Changes to a nanobody against nicotinate-nucleotide adenylyltransferase

The target is nicotinate-nucleotide adenylyltransferase from Flavobacteriaceae.

Target sequence: MKNYLKVFLLIGLTNLTIAQNDIAHLALPNPLVYNNSETILNSEYLTTVTNKEFPVNVQNLQNAVANYNIKTSDVYLSKIDSDYIVKFKQANNFITASYDKDGQLLTCQENYKSIKLPYVLSSKLIKEYPNWGIKKVDCEIQYTKDKQHSEIIYRVLINNKNKSKRIALTL

Starting nanobody, numbered sequentially like the target: QWQLVESGGGLVQAGGSLRLSCTASGFTLSTSRTGWYRQTAGNEREWVAFIETDGSIDYADSVKGRFTISRDNAKNTVYLQMNSLKPEDTAVYYCAAEPGFSTAASWGQGTPVTVSS

The two are predicted to dock like this:
């Protein structure tokens, strides 16, 4: 008989009143494309980070972050002054966002695969590495509300025959 | 003080195997881009294998299928299992870590690997 662990889980759950302060809750993978709201809760974030050159699935993740209402979360505790950490994922792309108790987005750490390299950066690569091809471009974004600012790092894999190089670029 | 310490290098015959280890102190590898480079005399360091912060793994074409990178978060250690070694794998192997959202890398002192024919 291999199910005795289920009995312990039920007993543990009934006594979890003290353990309800989990700020690292699992983000839902459901982007808001289907049910986009008329009101965007964190529209400042979108105006700071949105790039129409990004794939639609990346834009959908950013929209999900901006429209996420932490107050609808099962772990929301309005009387506790704490930050809420939510992870949004789709395929190999993810955003780790922090919100305050009022639903204001404080920070985002964003990681995207297969992003188009901006022309200014691809031009720099061609000049510095003639005869090398771009094999892979990944993107990281750091958003901080207090600075009303985002920073972007492009991580590029270039190759030439059997050689490859990893390069970090910023605008 | 942030440090990366490599170990496990040495002399091995072609076709043999070695396991390199790299332990970090002063920062957490699981929140860093972590990996291995190698360098031969008179050449630039070349990328070998990397683990991204999301756990995804990539290898240079010259080692794909022969080398395996892994990470033990509890020990704050990254490993490089090198199998089917060739004389052209002879190099000093360096552990590298790029802490979260940084273009700067931290480097270890390197561990020499020699593959005799």
């Amino acid at each position: 008989m291999k199910n005795y662990l289920k009995v312990f889980l039920l007993i543990g759950l009934t006594n979890l009143t003290i353990a309800q302060n989990d700020i690292a809750h699992l983000a839902l993978p459901n982007p808001l494309v289907y049910n986009n709201s008329e009101t965007i809760l964190n529209s400042e974030y979108l105006t700071t980070v949105t790039n129409k050159e990004f794939p639609v699935n990346v834009q959908n993740l950013q929209n999900a972050v901006a429209n996420y209402n932490i107050k609808t979360s099962d772990v929301y505790l309005s009387k506790i002054d704490s930050d809420y950490i939510v992870k949004f994922k789709q395929a190999n792309n993810f955003i780790t966002a922090s919100y305050d108790k009022d639903g204001q987005l404080l920070t985002c750490q964003e990681n995207y695969k297969s992003i188009k390299l901006p022309y200014v950066l691809s031009s720099k690569l061609i000049k510095e590495y003639p005869n090398w091809g771009i094999k892979k471009v990944d993107c990281e974004i750091q958003y901080t509300k207090d600075k009303q600012h985002s920073e972007i790092i492009y991580r590029v894999l270039i190759n030439n025959k059997n050689k490859s190089k990893r390069i970090a670029l910023t605008l | 003080q942030w440090q990366l310490v490599e170990s496990g290098g040495g002399l091995v015959q072609a076709g043999g195997s070695l396991r390199l280890s790299c332990t970090a102190s002063g920062f957490t590898l699981s929140t860093s881009r972590t990996g291995w480079y190698r360098q031969t005399a008179g050449n630039e360091r070349e990328w070998v294998a990397f683990i991204e912060t999301d756990g995804s793994i990539d290898y240079a074409d010259s080692v794909k299928g022969r080398f395996t990178i892994s990470r033990d978060n509890a020990k704050n250690t990254v490993y490089l299992q090198m199998n089917s070694l060739k004389p052209e794998d002879t190099a000093v192997y360096y552990c590298a870590a790029e802490p979260g959202f940084s273009t700067a890398a931290s480097w270890g002192q390197g561990t020499p690997v020699t593959v005799s024919s």

All structures and effects on binding described here come from computation, and none has been observed experimentally.

The first mutant combines G100R and A104G in the binder's CDR3, and predicted affinity increases. G100 has no steady partner, whereas arginine hydrogen bonds to target Q109 and N111, whose amides suit its guanidinium group. Position 104 makes no lasting contact before or after. Nearby, binder E98 gains a salt bridge to target R166, and backbone hydrogen bonds form from P99 to target R155 and from F101 to target E140, although F101 leaves target E151, I152 and I153. The two changes share the credit, and this mutant becomes the parent.

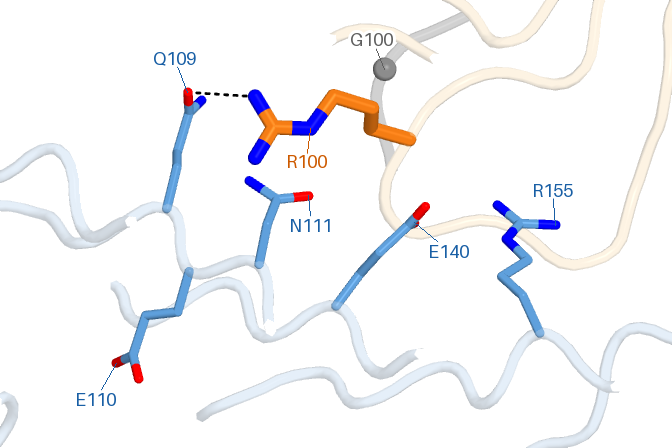
G100R beside target Q109, N111 and E140, with the old side chain gray, the new one orange and target residues blue. In every panel, a dashed line is a polar contact in that particular model; the text goes by what most predictions agree on, which may be fewer bonds.

R100K brings a large predicted loss. The parent's arginine bonds to target Q109 and N111, but the lysine mutant cannot be placed reliably on the target. Since lysine keeps the positive charge, charge alone seems insufficient here. The parent stays.

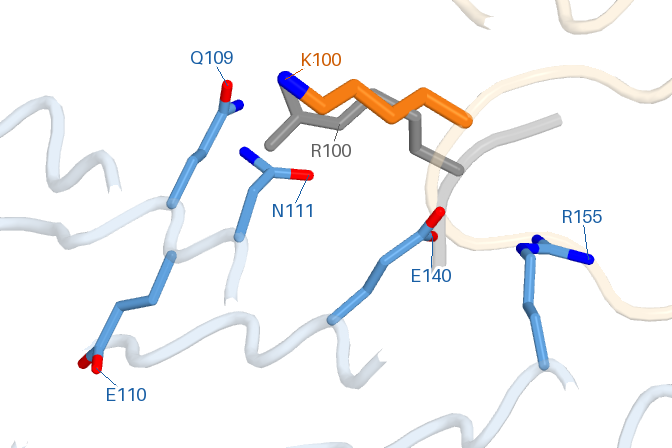
R100K near target Q109, N111 and E140.

With R33G, in CDR1, predicted affinity increases greatly. Binder R33 lies against target R155 and close to target R166, crowding positive charges together. Glycine makes no steady contact, so the likely benefit is relief from repulsion. Binder W47 also exchanges its hydrogen bond to target S164 for one between the backbones, and D58 settles against target L157, though E52 now approaches the like-charged target E140. This mutant becomes the parent, carrying G100R and A104G with it.

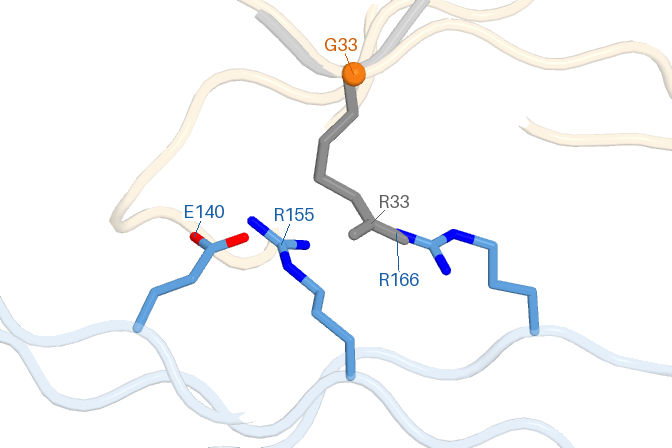
R33G facing target E140, R155 and R166.

F101S, in CDR3, decreases predicted affinity sharply. The phenylalanine rests against Q109, E140, I141 and Q142 on the target's strands and makes a backbone hydrogen bond to E140. Even polar residues offer carbon surfaces for a ring to cover, and serine is probably too small to do so. The mutant has no dependable binding geometry, and F101 stays.

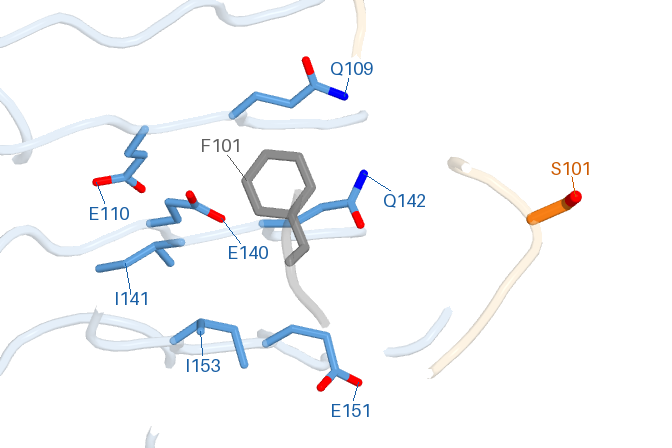
F101S overlaid on the parent's pose, near target Q109, E140, I141 and Q142.

E52D, in CDR2, leaves predicted affinity about level. Glutamate forms a salt bridge with target R166 but sits near the acidic target D138 and E140. The shorter aspartate avoids those acids and pairs with target K113 instead. Binder S56 gains a hydrogen bond to the same lysine, while E98 loses its bridge to target R155. These trades appear to cancel, and the parent is kept.

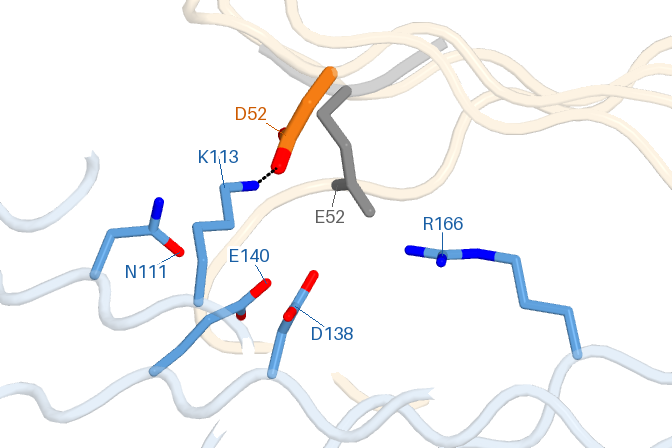
E52D among target K113, D138, E140 and R166.

Together, R100S and F101S give a large predicted loss. They remove the side chain that bonds to target N111 and the ring that covers target E140 through Q142, and no convincing complex emerges. F101S alone already does similar damage, so this says little about R100S. Neither is kept.

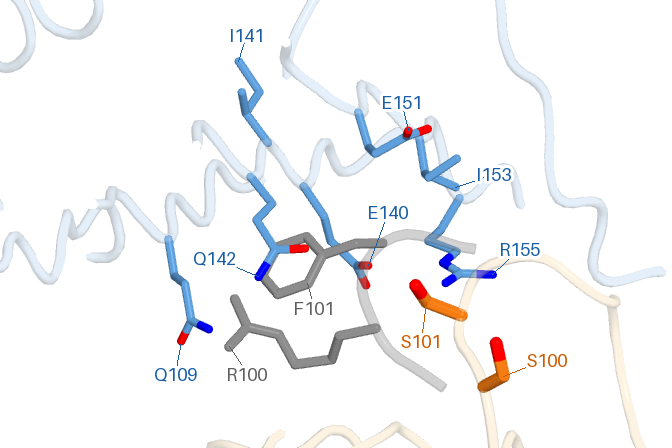
R100S and F101S overlaid on the parent's pose, near target Q109, E140, Q142 and R155.

When S56D in CDR2 accompanies F101G, predicted affinity decreases. S56 only grazes target K113, whereas aspartate bridges to target K113 and K136, at the price of nearing target D138. Glycine gives up the ring's packing and only brushes the target, while binder R100 adds contact with target Q109 and hydrogen bonds to the backbones of target E110 and I141. These additions may partly offset the missing ring, but the effects cannot be separated. The parent stands.

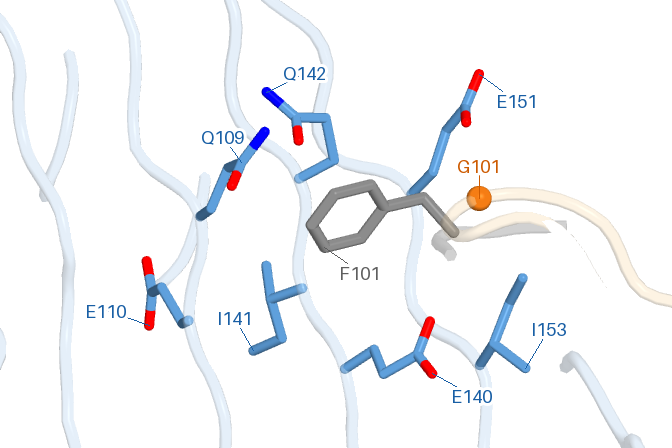
F101G near target Q109, E140, I141 and Q142.

A large predicted loss follows F101P, which is set aside. Proline lacks the aromatic face that meets target Q109 and E140 through Q142. It also restricts the backbone, which might disturb the hydrogen bond to target E140, though the modelled complex is too uncertain to show this.

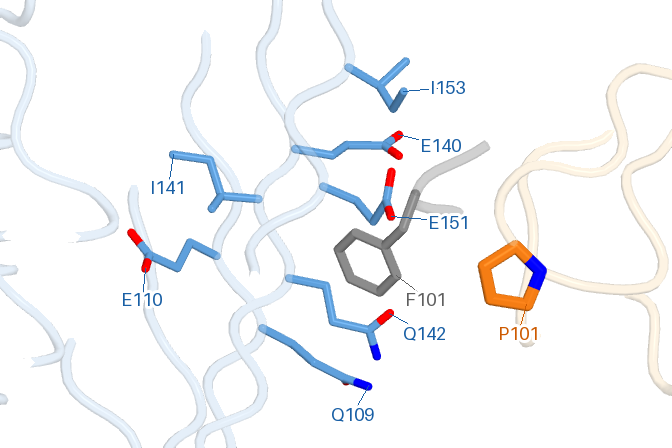
F101P overlaid on the parent's pose, beside target Q109, E140, I141 and Q142.

With R100N, predicted affinity decreases steeply. Asparagine can form hydrogen bonds but is much shorter than arginine, and may not reach target N111. Without a trustworthy placement of the mutant, the cause remains open. The parent keeps R100.

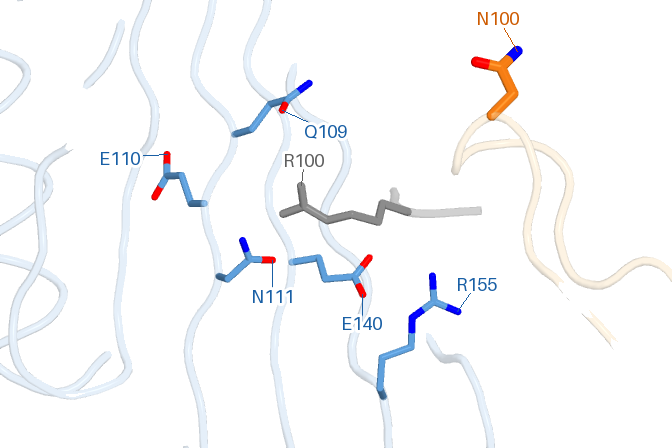
R100N near target Q109, N111 and E140.

Pairing F101W with S102F in CDR3 produces a large predicted loss. In the parent, these neighbours make backbone hydrogen bonds to target E140 and R155, respectively, so the loop runs close to the target. Two bulkier side chains may not fit there, but the mutant's position is unresolved and neither change can be singled out. Both are dropped.

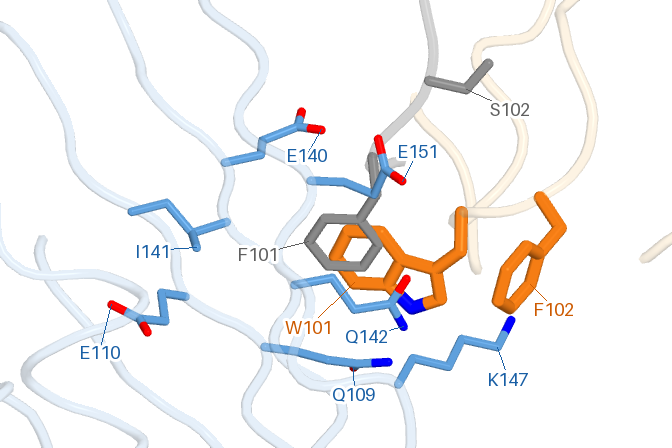
F101W and S102F overlaid on the parent's pose, near target Q109, E140, Q142 and E151.

F50E, in CDR2, decreases predicted affinity greatly. F50 lies against target R166, and an aromatic face is a good partner for arginine. Glutamate offers an opposite charge, yet no reliable complex results. It probably sacrifices packing while adding another acid near binder E52 and E98, which already pair with that arginine. F50 is retained.

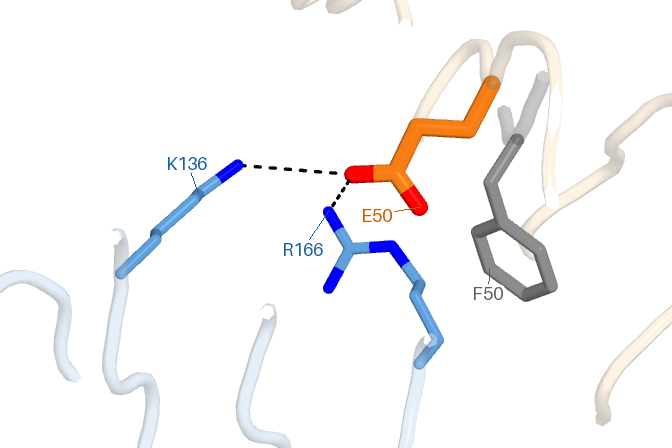
F50E beside target K136 and R166.

For T103N, in CDR3, the result is a large predicted loss. Threonine nestles against target I153, A168 and T170, while asparagine only skims them. This largely nonpolar patch seems to suit threonine's branched shape and methyl group better than a polar amide. The parent is unchanged.

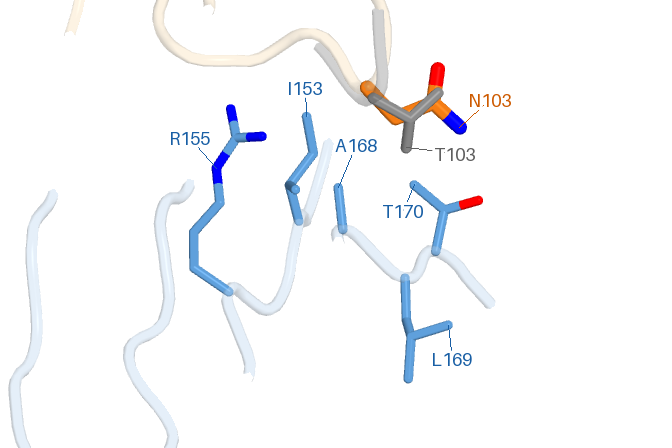
T103N near target I153, A168 and T170.

Y59D in CDR2 together with R100S leaves predicted affinity essentially unchanged. Position 59 has no steady target contact with either residue. Serine loses the hydrogen bond to target N111 and makes only glancing contact with target E140 and R155. Binder E52 switches from target R166 to K113, D54 loses its bridge to that lysine, and E98 loses its bridge to target R155. The contacts do not explain the level result, but arginine at 100 is evidently dispensable in this combination. The parent stays.

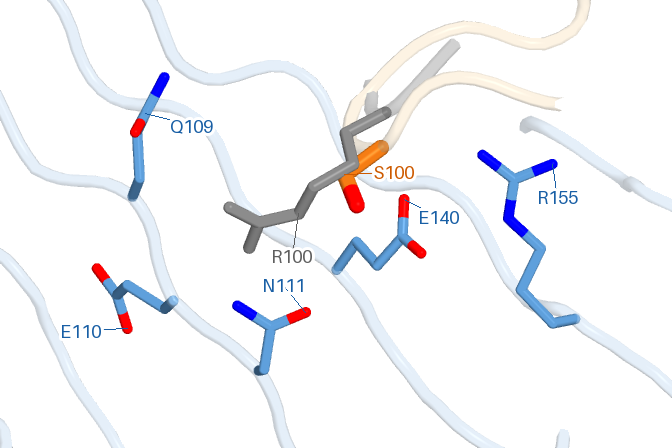
R100S near target N111, E140 and R155.

Predicted affinity decreases sharply with E52D plus F101I, and neither is adopted. The parent's contacts from E52 to target R166 and from F101 to the patch around target I141 give way to an uncertain arrangement. Because E52D alone is about neutral, isoleucine is the likelier cause, suggesting that a branched hydrophobic group cannot stand in for a flat ring.

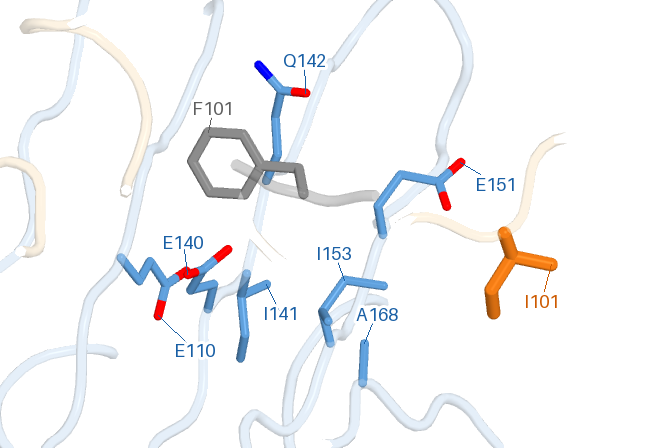
F101I overlaid on the parent's pose, near target E140, I141 and Q142.

F101S with T103L gives a large predicted loss. Both CDR3 packing sites, around target I141 and target I153, are altered, and the mutant finds no credible fit. F101S could account for this by itself, so the effect of leucine remains unknown. The parent is kept.

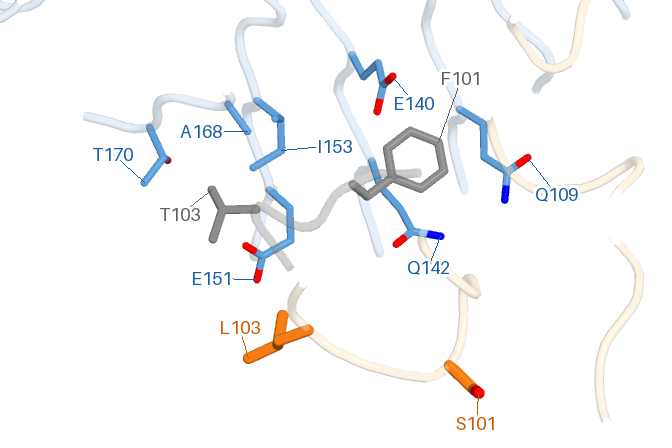
F101S and T103L overlaid on the parent's pose, near target E140, Q142, I153, A168 and T170.

Combining R100S and F101W decreases predicted affinity greatly. The arginine that bonds to target N111 is removed and the ring against target E140 through Q142 is enlarged, leaving the binding geometry uncertain. Both tryptophan mutants fare poorly, which hints that the larger ring fits badly, though it is never tested alone. Neither change is kept.

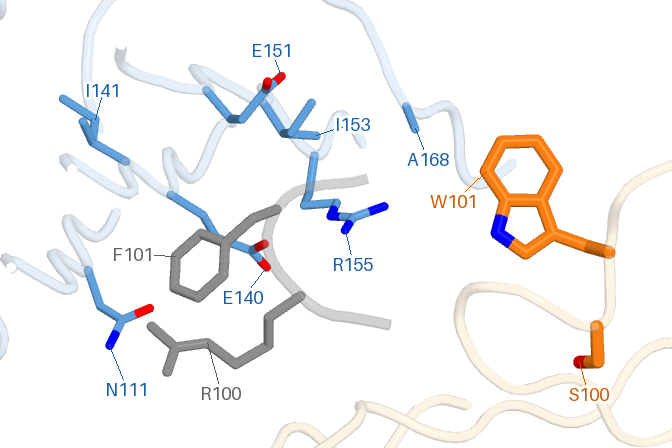
R100S and F101W overlaid on the parent's pose, near target N111, E140, I141 and R155.

I57T in CDR2 with F101S yields a large predicted loss and is discarded. I57 has no persistent target contact in the parent, and the mutant cannot be positioned with confidence. As with F101S alone, losing the ring beside target I141 is the simplest explanation, and threonine offers no visible rescue.

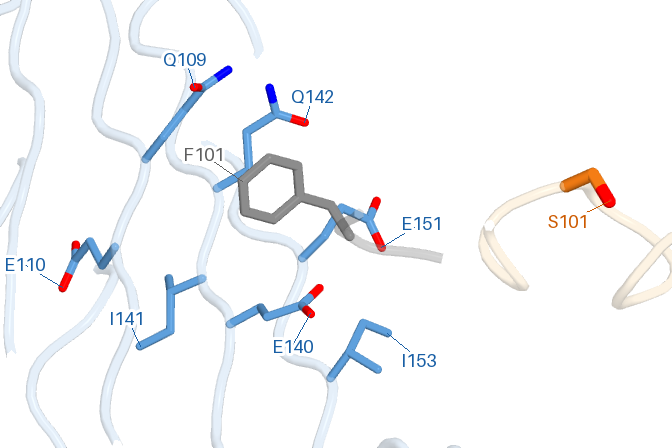
F101S overlaid on the parent's pose, beside target Q109, E140, I141 and Q142.

The best design in the series carries R33G, G100R and A104G. It shows a large predicted gain over the start, and its interface is modelled with moderate confidence.

Final sequence: QWQLVESGGGLVQAGGSLRLSCTASGFTLSTSGTGWYRQTAGNEREWVAFIETDGSIDYADSVKGRFTISRDNAKNTVYLQMNSLKPEDTAVYYCAAEPRFSTGASWGQGTPVTVSS

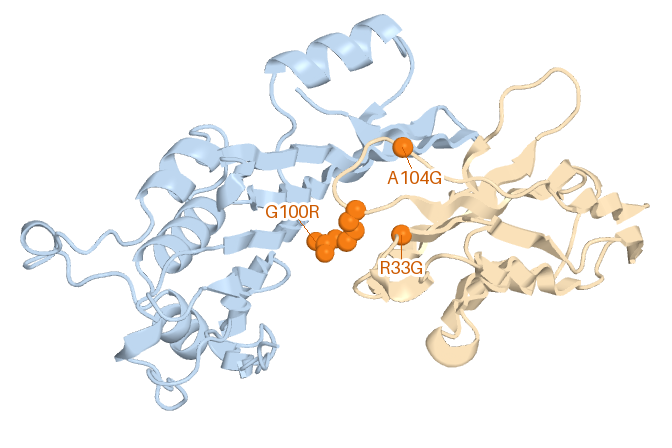
The final complex, with the target pale blue, the binder pale orange and side chains that differ from the start as orange spheres.

The predictions favor a binder that meets this target's basic strands with acids and aromatic rings. In the final model, binder E44 pairs with target K165, D54 with K113, D58 with K136, D61 with K135, E52 with R166, and E98 with R155 and R166. Of these acids only E52 is varied, and aspartate does about as well. Binder W47 covers target L157 and S164 through R166, and phenylalanine is strongly preferred to glutamate at binder position 50. At position 33, facing the target's arginines, glycine is strongly preferred to another arginine.

In CDR3, the predictions favor phenylalanine at 101 against target Q109 and E140 through Q142, threonine at 103 against target I153, A168 and T170, and a backbone that can hydrogen bond to target E140 and R155. Arginine is the best-supported choice at 100, although serine is tolerated alongside Y59D. They argue against positive charge at 33, an acid at 50, lysine or asparagine at 100, asparagine at 103, and every tested mutant that replaces F101.